# Refining a nanobody against ribosomal protein uS15

The target is uS15, a protein of the small ribosomal subunit, from *Mycoplasmoides gallisepticum*. The binding site is largely helical and mixes hydrophobic side chains with many charged ones. Every structure and binding effect here comes from a prediction model, so each is a plausible guess and none is a measurement.

Target sequence: MALSKDKKTEIIKKFQKNDADVGSVFVQVAVLTEEIKLLTEHLLKNKKDFISKRGLYTKVSKRKNLLNYLKQNDLNAYRNLISELELRHS

Starting nanobody: QVQLVESGGGLVQAGGSLRLSCAASGRTSGIIAMGWFRQAPGKERDIVAAIYWDSGSTYYADSVKGRFTISRDNAKNTVYLQMNSLKPEDTAVYYCNAMAVPPGGGDIIDSWGQGTQVTVSS

Predicted starting complex, target first:
């Protein structure tokens, strides 16, 4: 949603100066996190929208894979990203 | 599969308060969100409040904002709905819901509790 776009831009700007590979992962996780929030809210109101449900599964799975990649390759970056996005360890 | 058990419903006078609990058990590691829905007689089941599992962010239906508070206890895999300033129009069966990705993947699964009756008398 519009309010999260400004925060996503702020986070992207903070981390764009990191290693290009790690910076791309940060951006992807940040974008996916916002998309997951919006799609989850949609599905709370529209439980029978099975197409969106499939989309939510795909986004959650992709974010999990990217977070696992970051955790294995740069633990400090992983911890900073989790803190910046207020994500719980999963 | 996630199993959900609600408690805390009952009869209360208008202006009163109730606290609902929902304990999650089973395969809880993939939970994306948990929340409360309600169904009044002759109406469809509608969202009341939800909490996003990874961030702790909350969502409230407009009709309950400022009166209801959703919270969670991470140690117990339990969500609560504190309902204050109750009105007769809040009378409904309240259902706990969890949206989760099962460990094997493949889909998003909704789990539902059996429901707990809340009756608000005028």
């Amino acid at each position: 949603m519009a309010l999260s776009k400004d925060k996503k831009t702020e986070i992207i700007k903070k981390f764009q100066k990191n290693d290009a590979d790690v910076g791309s992962v940060f951006v992807q996780v940040a974008v996916l996190t916002e998309e997951i929030k919006l799609l989850t809210e949609h599905l709370l109101k529209n439980k029978k929208d099975f197409i969106s449900k499939r989309g939510l599964y795909t986004k959650v799975s992709k974010r999990k894979n990217l977070l696992n990649y970051l955790k294995q390759n740069d633990l400090n970056a992983y911890r900073n990203l989790i803190s910046e996005l207020e994500l719980r360890h999963s | 599969q996630v199993q959900l058990v609600e408690s805390g419903g009952g009869l209360v006078q208008a202006g009163g308060s109730l606290r609902l609990s929902c304990a999650a058990s089973g395969r809880t590691s993939g939970i994306i969100a948990m929340g409360w829905f309600r169904q009044a007689p002759g109406k469809e089941r509608d969202i009341v409040a939800a909490i996003y599992w990874d961030s702790g962010s909350t969502y409230y239906a407009d009709s309950v904002k400022g009166r209801f508070t959703i919270s969670r206890d991470n140690a117990k895999n339990t969500v609560y709905l504190q309902m204050n300033s109750l009105k007769p129009e809040d009378t409904a069966v309240y259902y706990c819901n969890a949206m989760a990705v099962p460990p094997g993947g493949g889909d998003i699964i909704d789990s539902w509790g059996q429901g707990t009756q809340v009756t608000v008398s005028s």

Residues are numbered sequentially along each chain, without an antibody numbering scheme. Initially, the nanobody's CDR2 loop lies along the target's K37 to K45 and reaches R63, L87 and R88. CDR3 meets the target's L43, K47, K53, L56 and Y57, while framework residues cover its L44 and K47. Each variant is built on the running best and compared with it.

## I32→L/Y59→K/N97→D/D107→I

In the nanobody, CDR1's I32 grazes the target's T40, L56 and V60, and CDR2's Y59 rests against E41 and K45. In CDR3, N97 hydrogen-bonds to the target's K47, and D107 skims K53 and Y57. What does changing them all do?

The variant is predicted to bind worse. Yet K59 and D97 form salt bridges with the target's E41 and K47, L32 settles against L56 and V60, and I107 against F50 and K53. Apart from position 59 losing the target's K45, the contacts offer little explanation.

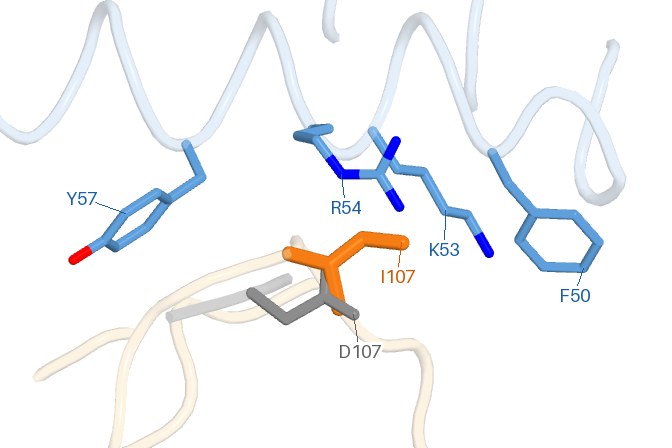
D107→I near the target's F50, K53, R54 and Y57, with the old side chain gray, the new one orange and target residues blue. In every panel, a dashed line is a polar contact in that particular model; the discussion ignores those that don't recur across predictions.

## Y52→L/D54→T

In CDR2, Y52 leans on the target's K37 and T40. D54 makes a salt bridge with the target's R63, touches L87 and shares a backbone hydrogen bond with R88. How do leucine and threonine compare?

The modelled interaction gets weaker. L52 keeps the same neighbors, but T54 retains only the backbone bond. Losing the target's R63 and L87 without a substitute is a plausible cost.

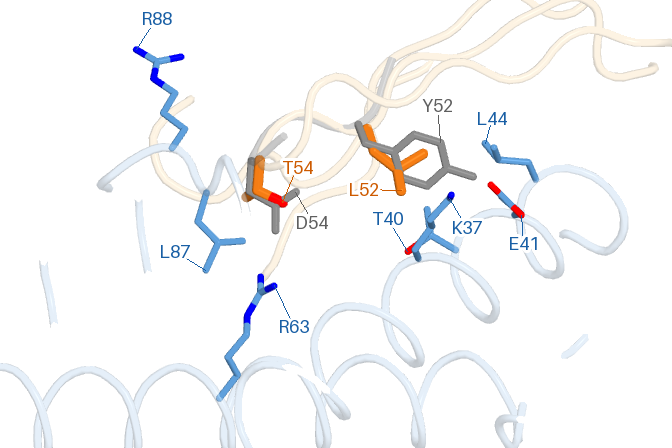
Y52→L/D54→T with the target's K37, T40, R63, L87 and R88.

## D54→R/D107→Q

Nanobody D54 pairs with the target's R63, while D107 only brushes K53 and Y57. What happens when both acids are replaced?

This is expected to reduce affinity. The new arginine sits close to the target's R63, probably turning attraction into repulsion. Q107 stays peripheral, and nanobody Y52 loses the target's K37.

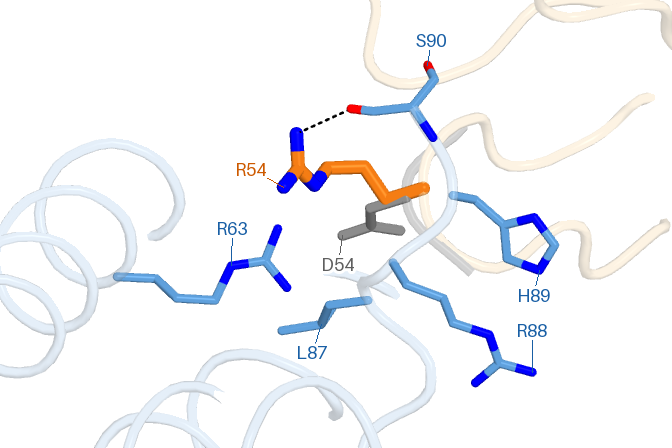
D54→R with the target's R63, L87 and R88.

## Y52→K/S55→K

Nanobody Y52 contacts the target's K37 and T40, and S55 lightly touches K37 and E86. Do lysines suit these CDR2 positions?

The variant is a far poorer predicted binder, with no reliable placement on the target. Both lysines would lie near the target's K37, so repulsion is a reasonable guess.

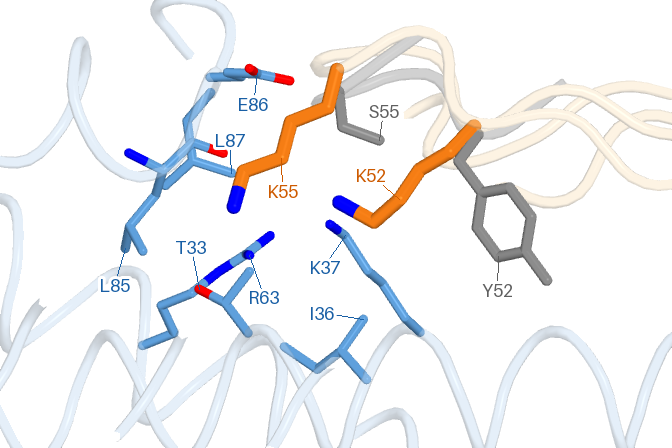
Y52→K/S55→K laid onto the earlier pose, near the target's T33, K37, R63 and E86.

## D54→R/Y59→A

Nanobody D54 engages the target's R63, L87 and R88, and Y59 covers E41 and K45. How does arginine fare alongside alanine?

Predicted affinity drops sharply, and the binding position becomes uncertain. Removing the tyrosine ring may compound the charge conflict seen earlier at position 54.

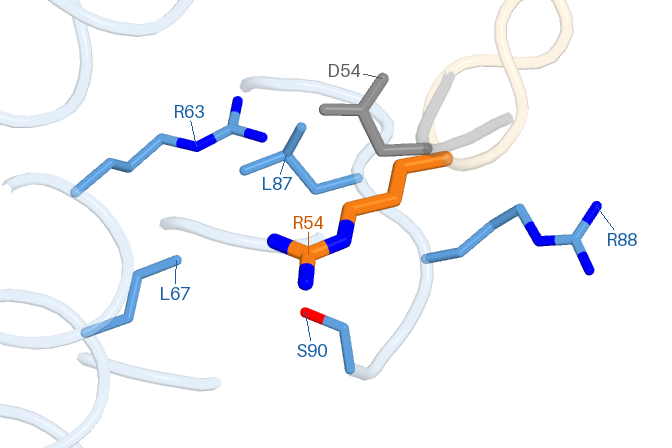
D54→R laid onto the earlier pose, near the target's R63, L87 and R88.

## I32→Q/A50→L/D54→V/D110→W

Nanobody I32 skims the target's T40, L56 and V60, and A50 touches L44. D54 forms a salt bridge with the target's R63, as CDR3's D110 does with K47 and K53. What follows from replacing them together?

The modelled interaction gets much weaker, and no dependable complex emerges. Removing both acids sacrifices their salt bridges, though any of the mutations could contribute.

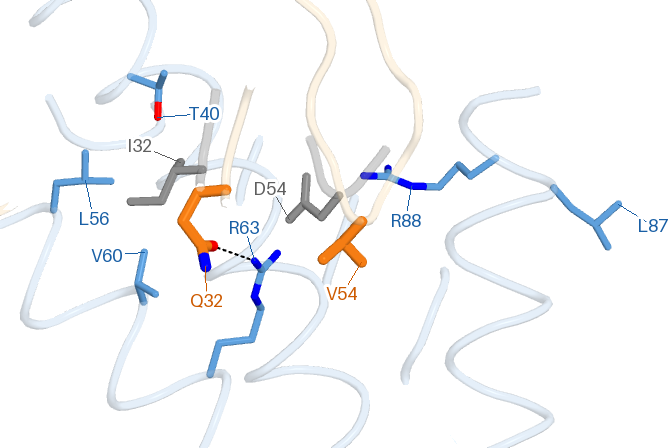
D54→V and I32→Q with the target's T40, L56, V60, R63 and R88.

## Y52→K/D54→S/S57→T/Y59→W

Along CDR2, Y52 contacts the target's K37 and T40, D54 pairs with R63, S57 grazes K37, and Y59 meets E41 and K45. How does a broad rewrite of this loop fare?

It is predicted to bind far worse, with no trustworthy pose. A lysine beside the target's K37 and the loss of the acid facing R63 are both suspects.

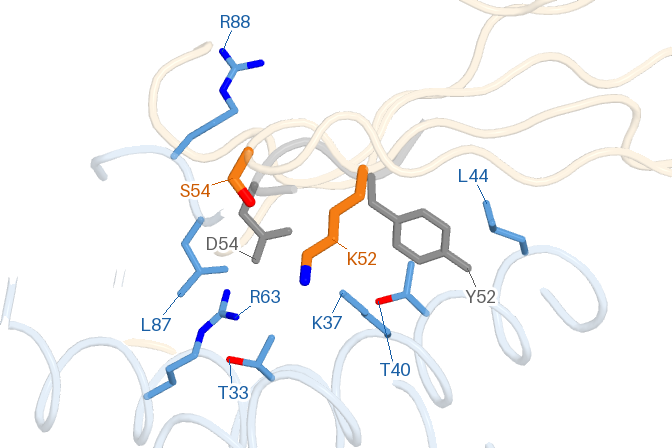
Y52→K and D54→S laid onto the earlier pose, near the target's K37, T40 and R63.

## S57→D/D107→G

Nanobody S57 just reaches the target's K37, and D107 lies loosely beside K53 and Y57. What if CDR2 gains an acid and CDR3 loses one?

The change is expected to enhance affinity, and both mutations enter the running best. D57 forms a salt bridge with the target's K37, a likely contributor, while G107 only grazes Y57. Framework I47 also picks up the target's K45.

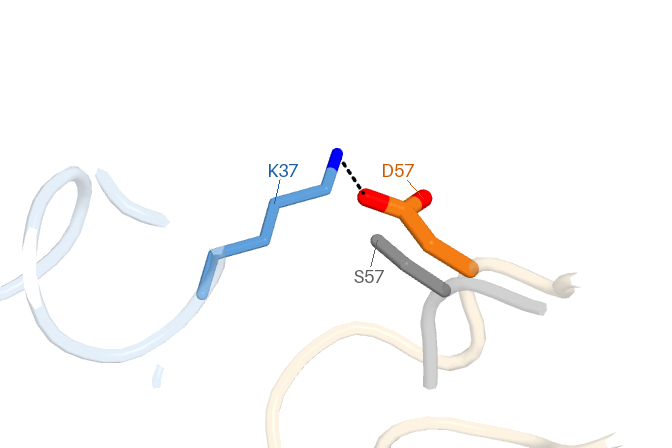
S57→D beside the target's K37.

## Y52→H/S55→P

Nanobody Y52 still rests on the target's K37 and T40, while S55 brushes E86. What do histidine and proline bring to CDR2?

The modelled interaction gets stronger, making this the running best. H52 keeps the old contacts and adds a hydrogen bond to the target's E41. P55 nestles against the target's T33, E86 and L87, and may stiffen the loop. Nanobody D54 trades its salt bridge with the target's R63 for a backbone hydrogen bond, so that charge pair appears dispensable here.

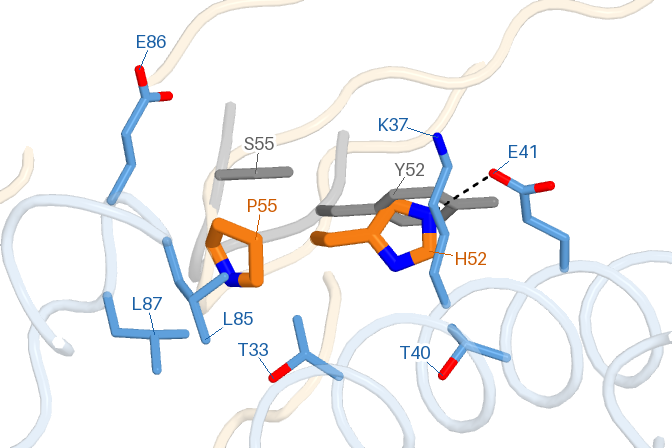
Y52→H/S55→P with the target's T33, K37, T40, E41, E86 and L87.

## P55→K/Y59→M

Nanobody P55 sits against the target's T33, E86 and L87, and Y59 now meets E41 and L44. Can flexible chains stand in for these rings?

The result is a much poorer predicted binder, docked differently. K55 now skims the target's K47, and M59 lies against the target's R54 and Y57. The rings may have helped hold CDR2 in place.

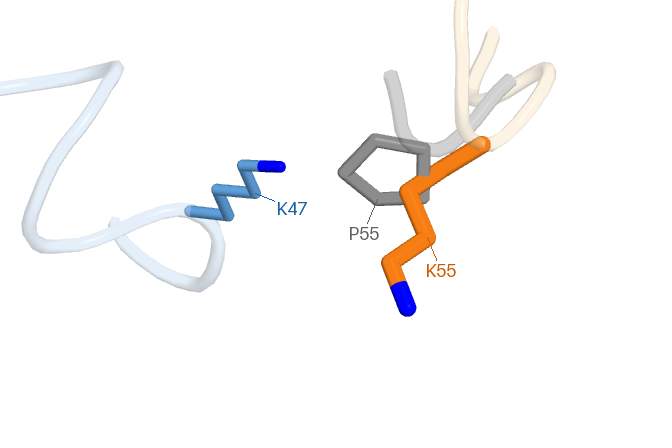
P55→K near the target's K47, with the old binder laid onto the new pose.

## A33→V/D54→W/D57→S/P102→G

CDR1's A33 grazes the target's T40. Nanobody D54 hydrogen-bonds with the target's R63 and R88 and touches L87, while D57 pairs with K37. CDR3's P102 has no consistent partner. What does this combination do?

It is predicted to bind better and becomes the running best. W54 spreads across the target's R63, L67, I82, L85 and E86, hydrogen-bonding to E86. V33 presses against the target's T40, the restored S57 meets H89, and G102 stays uninvolved. Burying tryptophan against hydrophobic residues plausibly outweighs the lost salt bridge, although no variant isolates it.

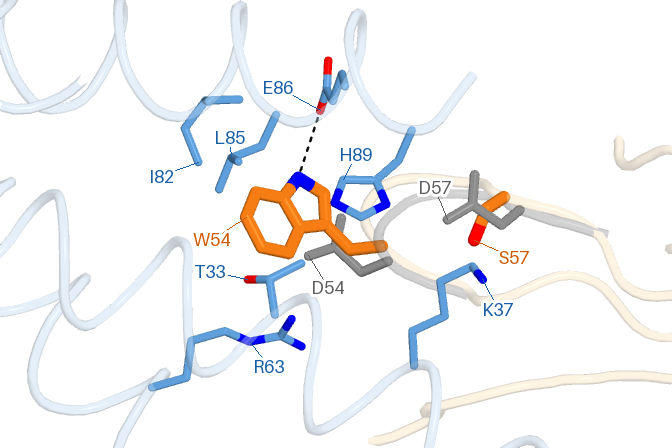
D54→W and D57→S with the target's K37, R63, I82, L85, E86 and H89.

## S57→R/D110→N

Nanobody S57 touches the target's H89, and D110 makes salt bridges with K47 and K53. How does a more positive nanobody fare?

The modelled interaction weakens. R57 keeps the target's H89 and N110 hydrogen-bonds to K47, but the salt bridges vanish. A neutral amide probably suits those lysines less well than an acid.

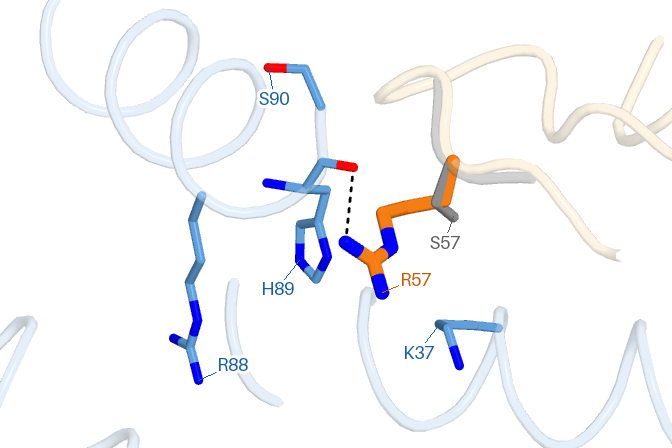
S57→R near the target's K37, R88 and H89.

## V33→T/G56→S/G105→Q/I108→S

Nanobody V33 contacts the target's T40, G56 skims H89, and G105 skims Y57. CDR3's I108 lies across the target's K53, L56 and Y57. What happens when all become polar?

Affinity is expected to fall. The threonine keeps the target's T40, S56 remains marginal, and Q105's backbone hydrogen-bonds to Y57. S108 bonds to the backbone of the target's K53 but gives up the hydrophobic contact with L56 and Y57, possibly the main cost.

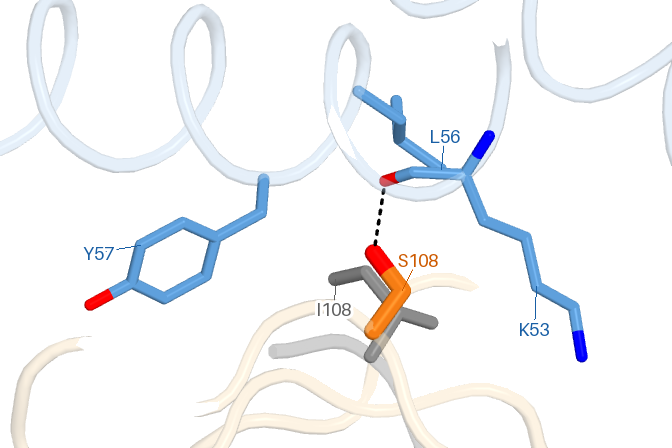
I108→S with the target's K53, L56 and Y57.

## P55→G/Y59→W

Nanobody P55 now fits against the target's T33, L85, E86 and H89, and Y59 against E41 and K45. What comes of shrinking one and enlarging the other?

The variant is predicted to bind worse. W59 keeps tyrosine's partners, but G55 only brushes the target's R88 and H89, and neighboring W54 loses its hydrogen bond to E86. Proline may therefore help position the tryptophan.

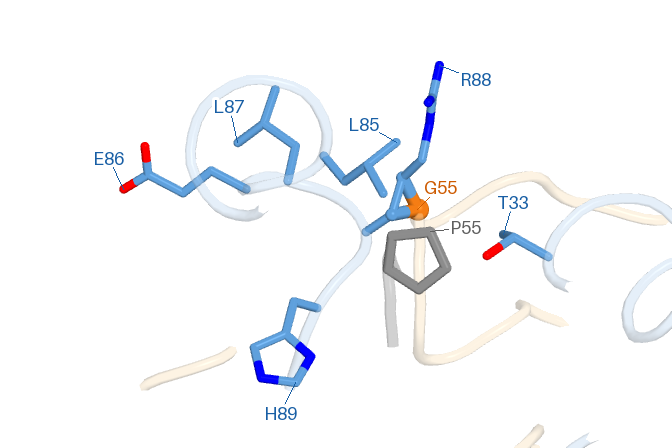
P55→G with the target's T33, L85, E86, R88 and H89.

## H52→I/P55→S

Nanobody H52 touches the target's K37 and T40 and hydrogen-bonds to E41, while P55 meets T33, L85, E86 and H89. How do isoleucine and serine compare?

The modelled interaction becomes far weaker. I52 keeps only the target's K37, and S55 only H89. Nanobody W54 shifts from the target's I82 and L85 toward T33 and I36, suggesting that these CDR2 residues work as a unit.

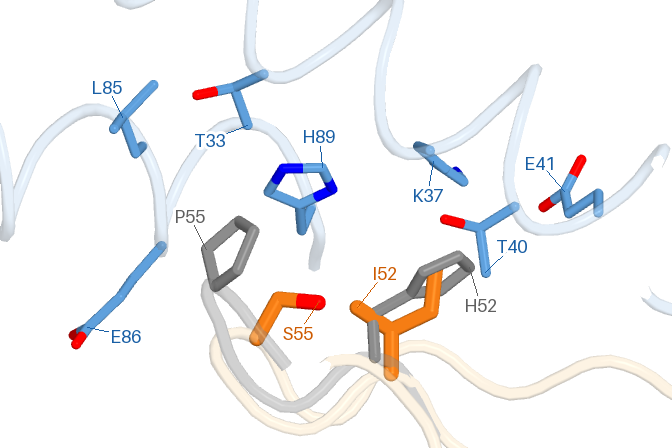
H52→I/P55→S with the target's T33, K37, T40, E41, L85, E86 and H89.

## G105→R/I108→V

In CDR3, G105 grazes the target's Y57, and I108 covers K53, L56 and Y57. Do arginine and valine make a difference?

Predicted affinity is about the same, so the running best stays. R105 remains peripheral, while V108 loses the target's K53 but holds L56 and Y57. That hydrophobic contact, which serine lacked, seems to be what matters at 108.

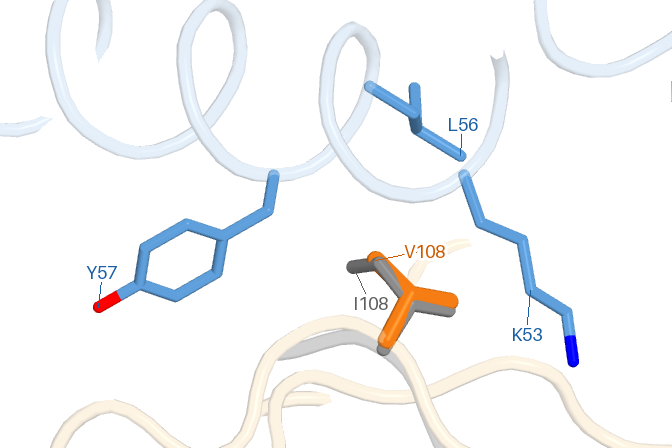
I108→V with the target's K53, L56 and Y57.

## V33→P/P55→S/G107→A/D110→A

Nanobody V33 rests on the target's T40, P55 meets T33, L85, E86 and H89, G107 skims Y57, and D110 pairs with K47 and K53. What does this change across all the CDRs do?

It is expected to reduce affinity greatly, and the model finds no convincing arrangement. Losing the CDR2 proline and CDR3 acid together may loosen separate parts of the interface.

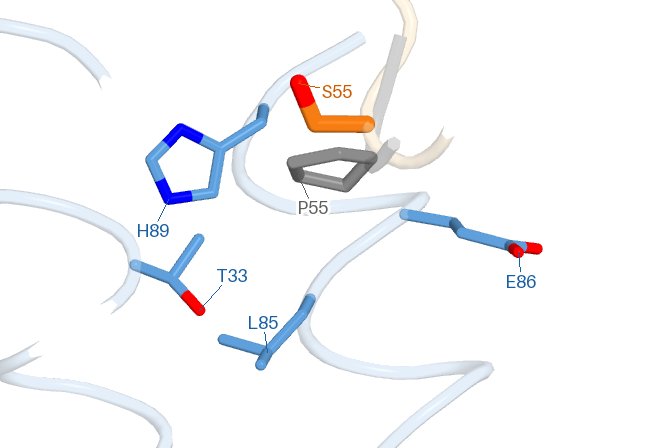
P55→S laid onto the earlier pose, near the target's T33, L85, E86 and H89.

## V33→H/G56→R/Y59→N/D110→N

Nanobody V33 touches the target's T40, G56 brushes H89, Y59 covers E41 and K45, and D110 pairs with K47 and K53. How do these polar replacements fare?

The variant is a far poorer predicted binder. H33 reaches the target's T40 and L44, N59 hydrogen-bonds to E41, and R56 stays marginal. However, N110 has no stable partner, and framework F37 and I47 lose the target's K47 and L44, respectively. That side of the interface appears to loosen.

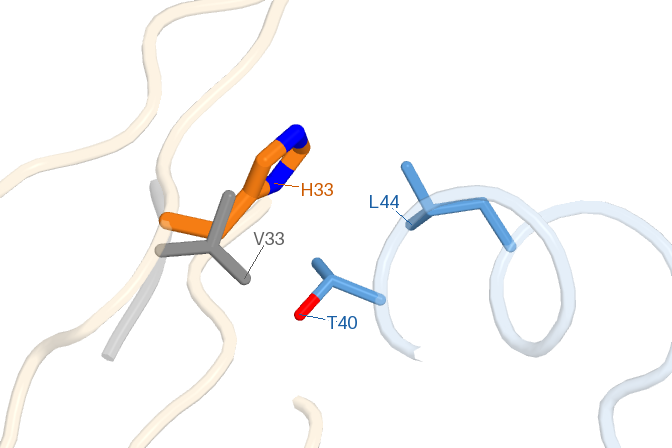
V33→H with the target's T40 and L44.

## The resulting design

The overall best carries A33→V/Y52→H/D54→W/S55→P/P102→G/D107→G, with position 57 back to serine. It is predicted to bind far better than the start, with a confidently modelled interface.

Final nanobody: QVQLVESGGGLVQAGGSLRLSCAASGRTSGIIVMGWFRQAPGKERDIVAAIHWWPGSTYYADSVKGRFTISRDNAKNTVYLQMNSLKPEDTAVYYCNAMAVGPGGGGIIDSWGQGTQVTVSS

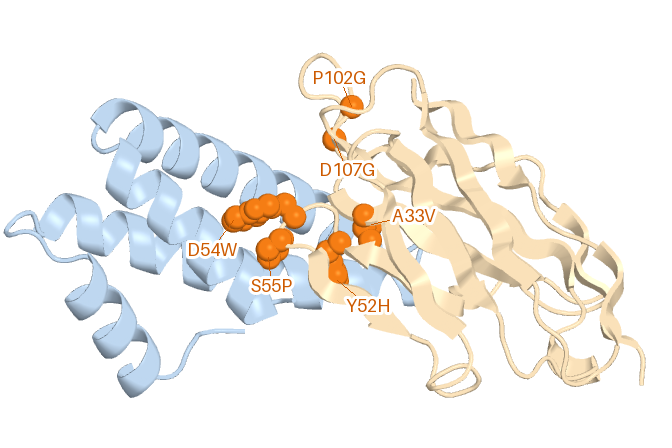
The final complex, with the target pale blue, the nanobody pale orange and side chains that differ from the start as orange spheres.

## What this target wants

Because the mutations came in groups, individual preferences are inferences. In CDR2, the predictions favor a large aromatic at 54 against the target's L67, I82 and L85, with proline beside it at 55. They favor histidine at 52, hydrogen-bonding to the target's E41, and keeping tyrosine at 59 over E41 and K45.

In CDR3, they favor an acid at 110 for the target's K47 and K53, and isoleucine or valine at 108 for L56 and Y57. Nanobody V33 against the target's T40, together with F37, I47, N97, M99 and W112 around the target's L44 and K47, completes the core.

The predictions disfavor positive charges at nanobody positions 52, 54 and 55, near the target's K37 and R63. They also disfavor neutralizing D110, or giving up snug ring and hydrophobic contacts, even where a new polar bond forms in exchange.